The target was a DeoR family transcriptional regulator from Parabacteroides, or possibly one domain of it, with the sequence: MSESMTETKLTERQMKMLNLIKELPTITAKKMSETLSVSQRTVERDLSTLKNKGVLMREGKDNDGLWQILITMG

The starting binder was a nanobody (VHH), numbered sequentially along its chain: QVQLVESGGGLVRPGGSLRLSCAASGSTSGIDSEGWYRQAPGKQRELVARIITPDRIVYADSVKGRFTISRDNAKNAVYLQMNSLKPEDTAVYYCNAITYDGTVTVYWGQGTQVTVSS

Backbone model:
Amino acid sequence: MSESMTETKLTERQMKMLNLIKELPTITAKKMSETLSVSQRTVERDLSTLKNKGVLMREGKDNDGLWQILITMG
Amino acid sequence: QVQLVESGGGLVRPGGSLRLSCAASGSTSGIDSEGWYRQAPGKQRELVARIITPDRIVYADSVKGRFTISRDNAKNAVYLQMNSLKPEDTAVYYCNAITYDGTVTVYWGQGTQVTVSS
């Protein structure tokens, strides 16, 4: 389990989600699901994955639940 | 590829200090950000501190004022100075690095145990 998680690449959809968040940090999972033509559950699962991989963090009450991107992306 | 090796963990009493080190090797020129995460038994892995190129630093609220992250670019090493340690800081601490080359690749170390106990 841990061995398979020592190196991972983000999927194309996950990369698209990061770009949407970079452009609009207040974007909702619902809006992303509409933009990407996938279920909201799929988006929420990808957000959890990105958080667990260290690419995103959720600012709680300080930012009304805004996402922070933890990389520069170029 | 990037390989990450953590060191500096151990057993310490409450109020004590430890310094964790993370040495990166391999294709390190592509590293975009580096950080420390921790996971206590039965809990999800959580952010502790992260440096995002060139100089943006993020800390978890629970460690602000007690922990300091730093980087030595000449040594390809990242450090976590942990002061005023508390029992709730007990966890396996993982080094994390993220590279960007048109796509994002995430790397994790194997972890180092930190135990804060009387």

The site combined target strand residues (E7 to K9, M57, Q68, I69), helical residues (including M15 and K53) and loops (including L10, G54, V55 and L70 to G74). The nanobody's CDR3 ran alongside target E7 to L10, while CDR1 and CDR2 met the stretch around target L70 and I71. All structures and binding outcomes here are predictions, unsupported by experimental affinity measurements. Each variant was made from, and compared with, the best design so far.

The CDR1 change D32->K was expected to give a stronger binder. Aspartate had touched target I71 and hydrogen-bonded to target T72, whereas lysine kept only the I71 contact. Binder T53 gained a backbone hydrogen bond to T72, and binder R56 lost its bond to target I69. These exchanges did not clearly explain the gain. K32 was carried forward.

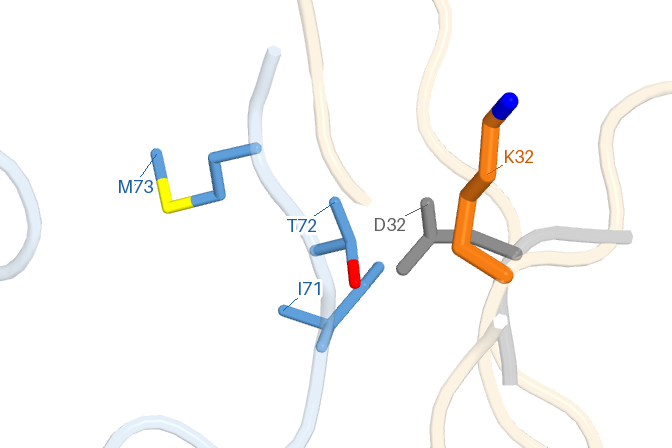
D32->K beside target I71, T72 and M73, with the old side chain gray, the new one orange and target residues blue. Here and below, any dashes link polar atoms that lie close in one sampled model; the discussion ignores those that don't recur across predictions.

With T105->D in CDR3, the design was expected to bind more weakly. Threonine had rested against target E7 and K9. Aspartate formed a salt bridge with K9 but also brought a negative charge close to E7, and that repulsion may have outweighed the attraction.

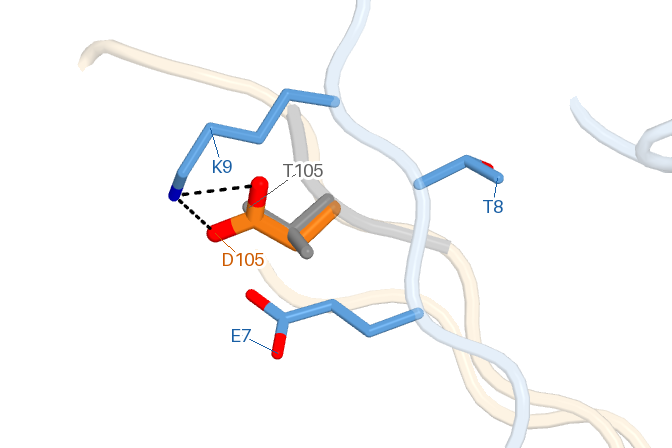
T105->D with target E7, T8 and K9.

Y100->A, also in CDR3, produced what was expected to be a weaker binder. The tyrosine had lain against target M73, while alanine only grazed target I71 and T72. A methyl group was probably too short to replace the ring's nonpolar contact.

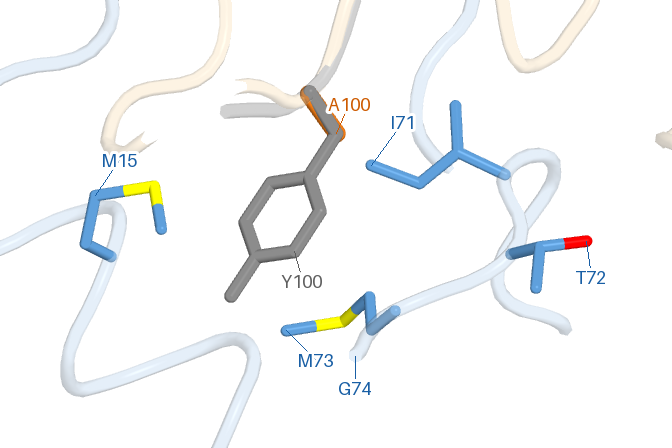
Y100->A with target M15 and I71 to G74.

The variant I98->L was expected to be a much stronger binder. This CDR3 residue still met target V55 and I71, though no longer G54. Elsewhere, binder T103 reached target M15, binder Y107 hydrogen-bonded to target E7, and binder R56 regained its bond to target I69. Leucine branches farther from the backbone than isoleucine, which perhaps let the loop settle better on this hydrophobic patch. L98 was retained.

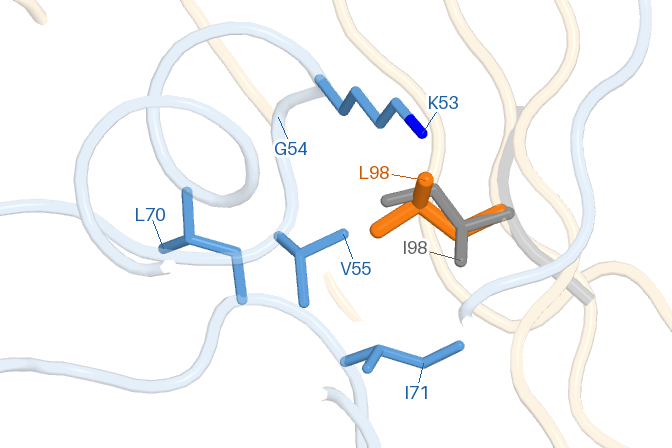
I98->L with target K53 to V55, L70 and I71.

For S33->Y in CDR1, the expectation was much weaker binding. Serine had hydrogen-bonded to the backbone of target L70 and touched target I71. The tyrosine variant could not be placed reliably on the target, suggesting too little room for a ring.

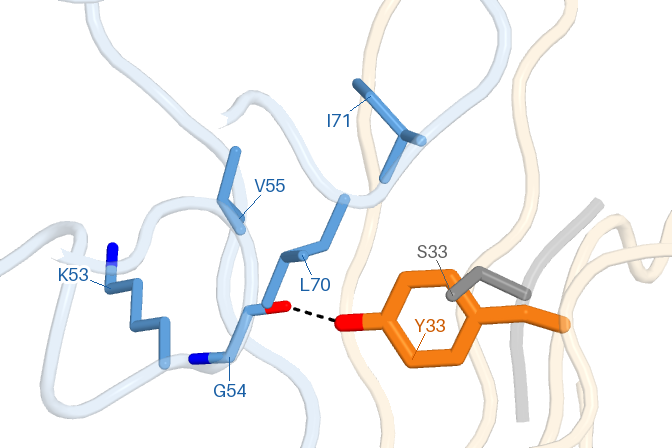
S33->Y with target K53 to V55, L70 and I71.

Combining D55->R/L98->I gave a design expected to be a weaker binder. Binder position 55, in CDR2, made no lasting target contact with either side chain. Isoleucine again touched target G54, but the contacts of binder T103 with target M15 and binder Y107 with target E7 disappeared, as did a hydrogen bond from binder R50 to G54. This agreed with the earlier preference for leucine, although the arginine could have contributed.

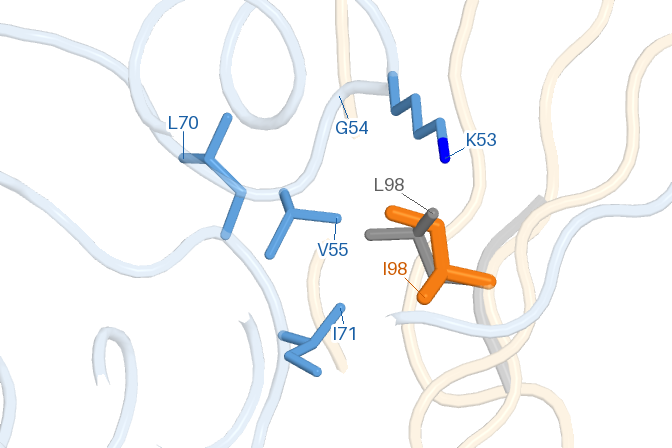
L98->I with target K53 to V55, L70 and I71.

S33->R was expected to make a far weaker binder. No dependable binding arrangement emerged. Arginine can donate hydrogen bonds, but it was probably too long to stand in for serine against the backbone of target L70.

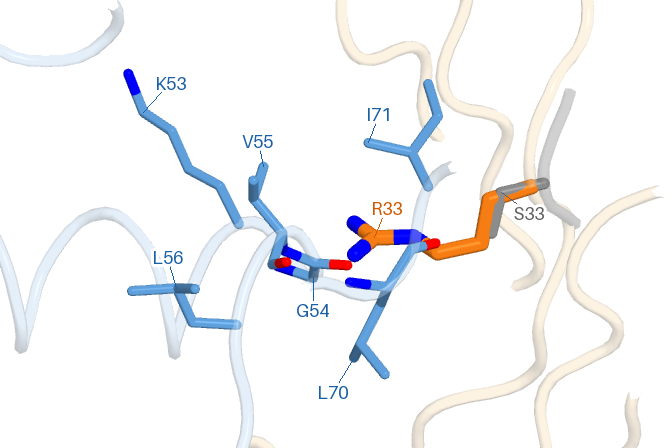
S33->R, laid onto the earlier design's pose, with target K53 to L56, L70 and I71.

The pair K32->N/L98->P was expected to weaken binding greatly. Asparagine touched target T72 instead of I71, and proline kept target I71 but lost V55. Binder I52, T103 and Y107 also lost contacts or hydrogen bonds. Proline's short, rigid ring may have unsettled CDR3, but its effect could not be separated from the asparagine's.

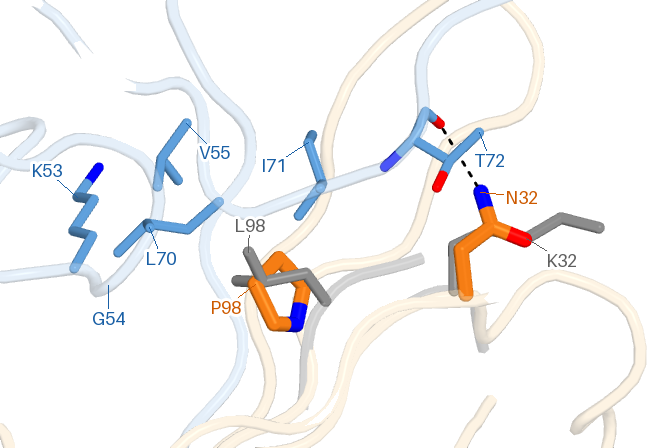
K32->N/L98->P with target K53 to V55 and L70 to T72.

A weaker binder was expected from Y107->W in CDR3. Tryptophan still lay against target E7 but did not reproduce tyrosine's hydrogen bond to it, and binder N96 lost its bond to the backbone of target K53. The larger ring apparently offered nothing to offset these losses.

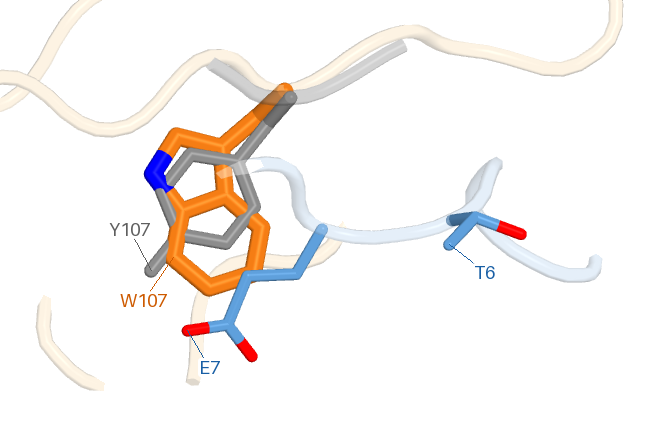
Y107->W with target T6 and E7.

The variant L98->W/V106->D was expected to be a much weaker binder. Leucine had covered target V55 and I71, while valine had touched target K53 and paired with the backbone of target T8. After the changes, the model found no convincing complex. Crowding by tryptophan or partial burial of aspartate's charge could each have been responsible.

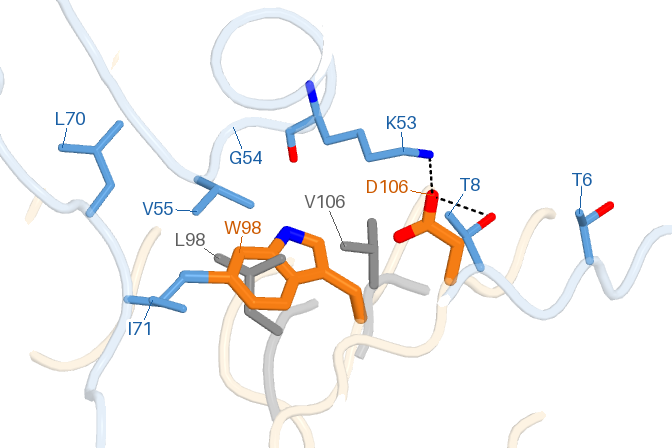
L98->W/V106->D with target T6, T8, K53 to V55, L70 and I71.

With S33->I, binding was expected to be far weaker. The nanobody's position on the target became uncertain. Although target L70 and I71 are hydrophobic, isoleucine adds bulk and lacks serine's hydroxyl, so a small hydrogen-bonding residue seemed to suit this spot better.

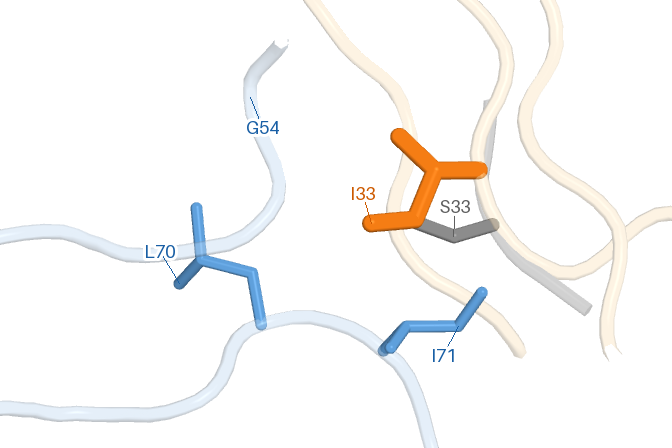
S33->I with target G54, L70 and I71.

N96->Y, near the start of CDR3, was expected to yield a much weaker binder. Asparagine had hydrogen-bonded to the backbone of target K53, and the variant had no well-defined placement. Tyrosine probably could not fit where the compact amide had made that bond.

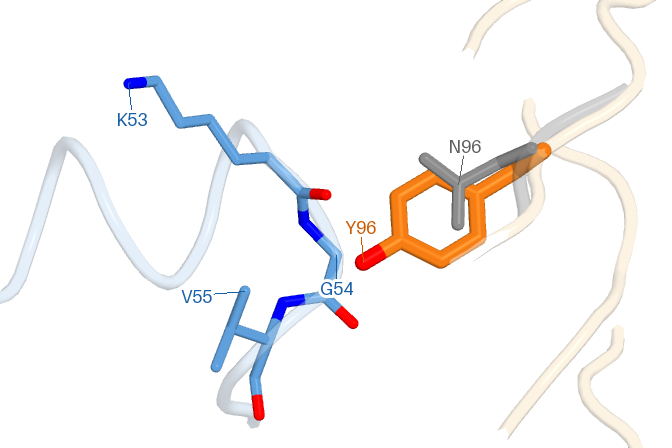
N96->Y, laid onto the earlier design's pose, with target K53, G54 and V55.

The changes L98->S/T105->Q together led to a design expected to bind more weakly. Serine kept target I71 but lost V55, and glutamine touched target K9 in place of E7. Binder R50 gained a hydrogen bond to target L70, while binder T103 left target M15 and binder Y107 lost its bond to E7. Reduced hydrophobic cover at position 98 was a plausible cause, though neither change was tested alone.

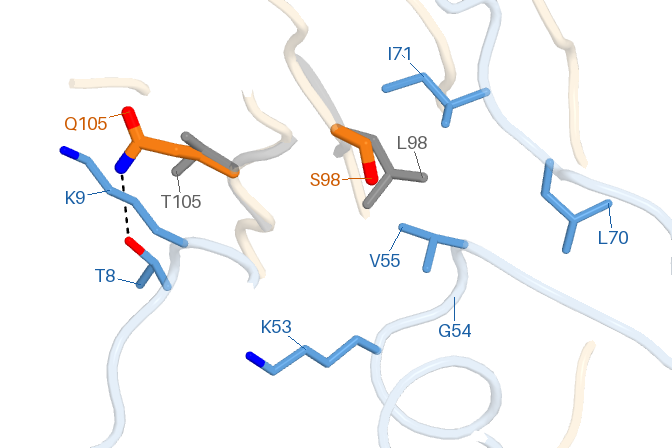
L98->S/T105->Q with target T8, K9, K53 to V55, L70 and I71.

V104->I/V106->S, both in CDR3, gave a design expected to be a stronger binder. The two positions kept their backbone pairing with target L10 and T8, respectively. Isoleucine retained valine's contacts with target L10, M15 and I71 and extended to V55 and M73, while serine added a hydrogen bond to the backbone of target K53. Binder T103 also bonded to the L10 backbone, although some contacts were lost, including the bond from binder Y107 to target E7. Fuller hydrophobic packing and the new polar contacts may both have helped. The pair was carried forward.

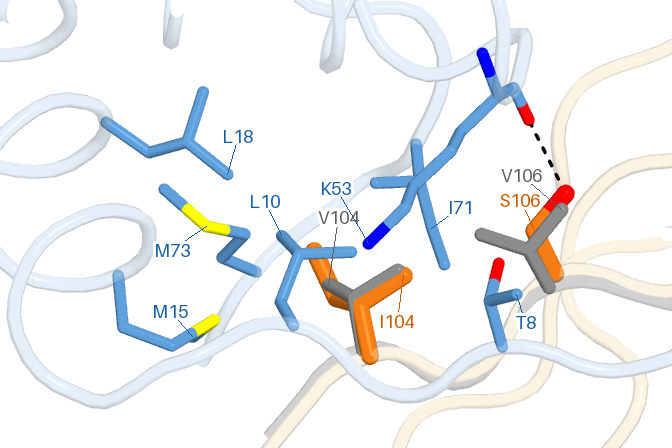
V104->I/V106->S with target T8, L10, M15, L18, K53, I71 and M73.

Much weaker binding was expected for Y100->G/S106->R. The variant lacked a reliable bound arrangement. Glycine removed the ring that had met target M73, and arginine put a long, positive side chain where serine had bonded to target K53. Either change could have been disruptive.

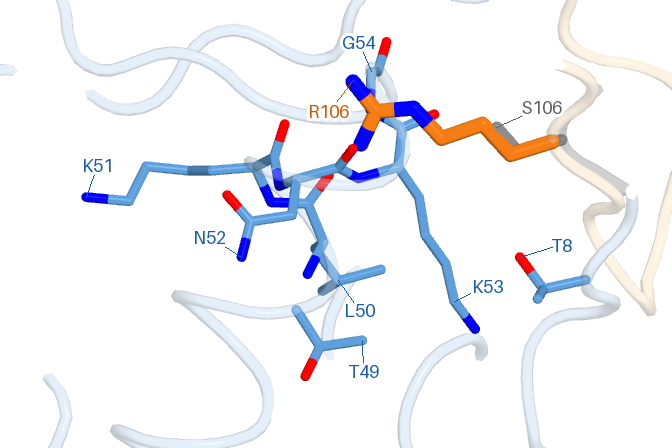
S106->R, laid onto the earlier design's pose, with target T8 and T49 to G54.

S33->I, now made in the design carrying I104 and S106, was again expected to be a far weaker binder. Once more no placement could be trusted, suggesting that the altered CDR3 did not compensate for losing serine's fit against target L70 and I71.

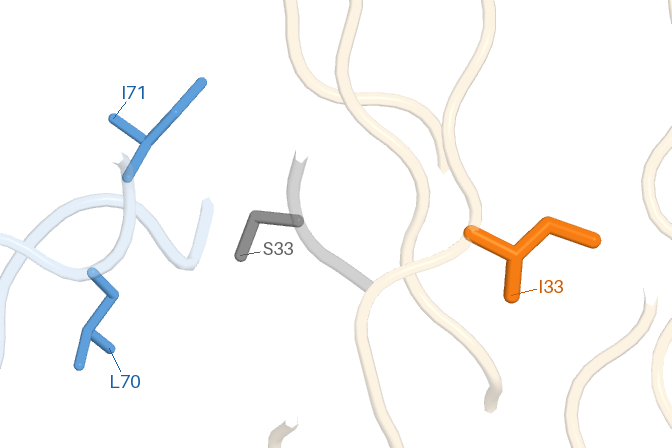
S33->I, laid onto the earlier design's pose, with target L70 and I71.

The change I104->P was expected to produce a weaker binder. Proline kept most of the hydrophobic contacts, exchanging target M73 for L18, but it has no backbone NH, and the pairing with target L10 was lost. Binder R50, N96 and T103 also lost hydrogen bonds to the target backbone. Nonpolar contact alone seemed insufficient here.

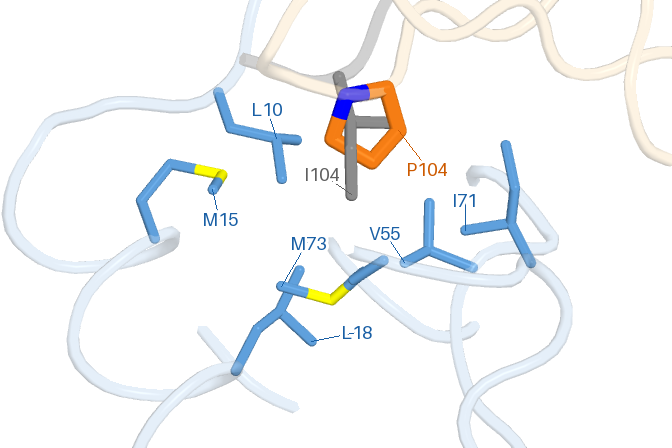
I104->P with target L10, M15, L18, V55, I71 and M73.

The best design overall carried D32->K/I98->L/V104->I/V106->S. It was expected to be a much stronger binder than the starting nanobody, and its interface was predicted with confidence. Its sequence was: QVQLVESGGGLVRPGGSLRLSCAASGSTSGIKSEGWYRQAPGKQRELVARIITPDRIVYADSVKGRFTISRDNAKNAVYLQMNSLKPEDTAVYYCNALTYDGTITSYWGQGTQVTVSS

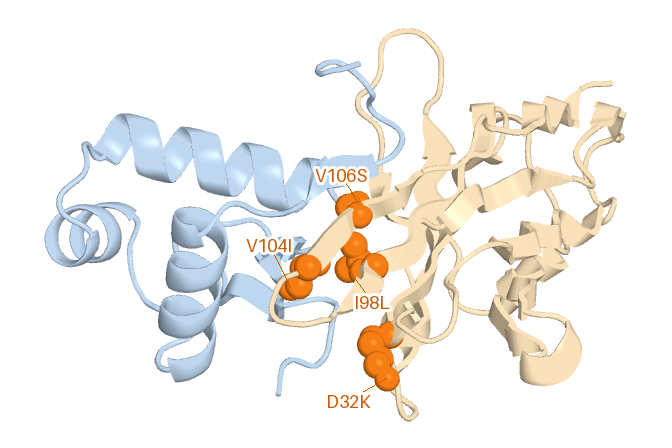
The final complex, with the target pale blue, the binder pale orange and the side chains that differ from the start shown as orange spheres.

For this target, the predictions favored a CDR3 that paired its backbone with target T8 and L10 through binder positions 106 and 104, while aliphatic side chains covered the patch around target V55 and I71. Leucine was preferred at binder position 98, and isoleucine at 104 was favored together with serine at 106. Compact polar residues suited the places where the binder met target backbone, with binder S33 at target L70 and binder N96 and S106 at target K53. Binder Y100 supplied a ring against target M73, tyrosine did better than tryptophan at 107, and lysine did better than aspartate at 32. The predictions argued most strongly against larger side chains at 33 and an aromatic ring at 96. They also disfavored shrinking 100, placing proline at 104, and putting a negative charge at 105 beside target E7, even with a salt bridge available.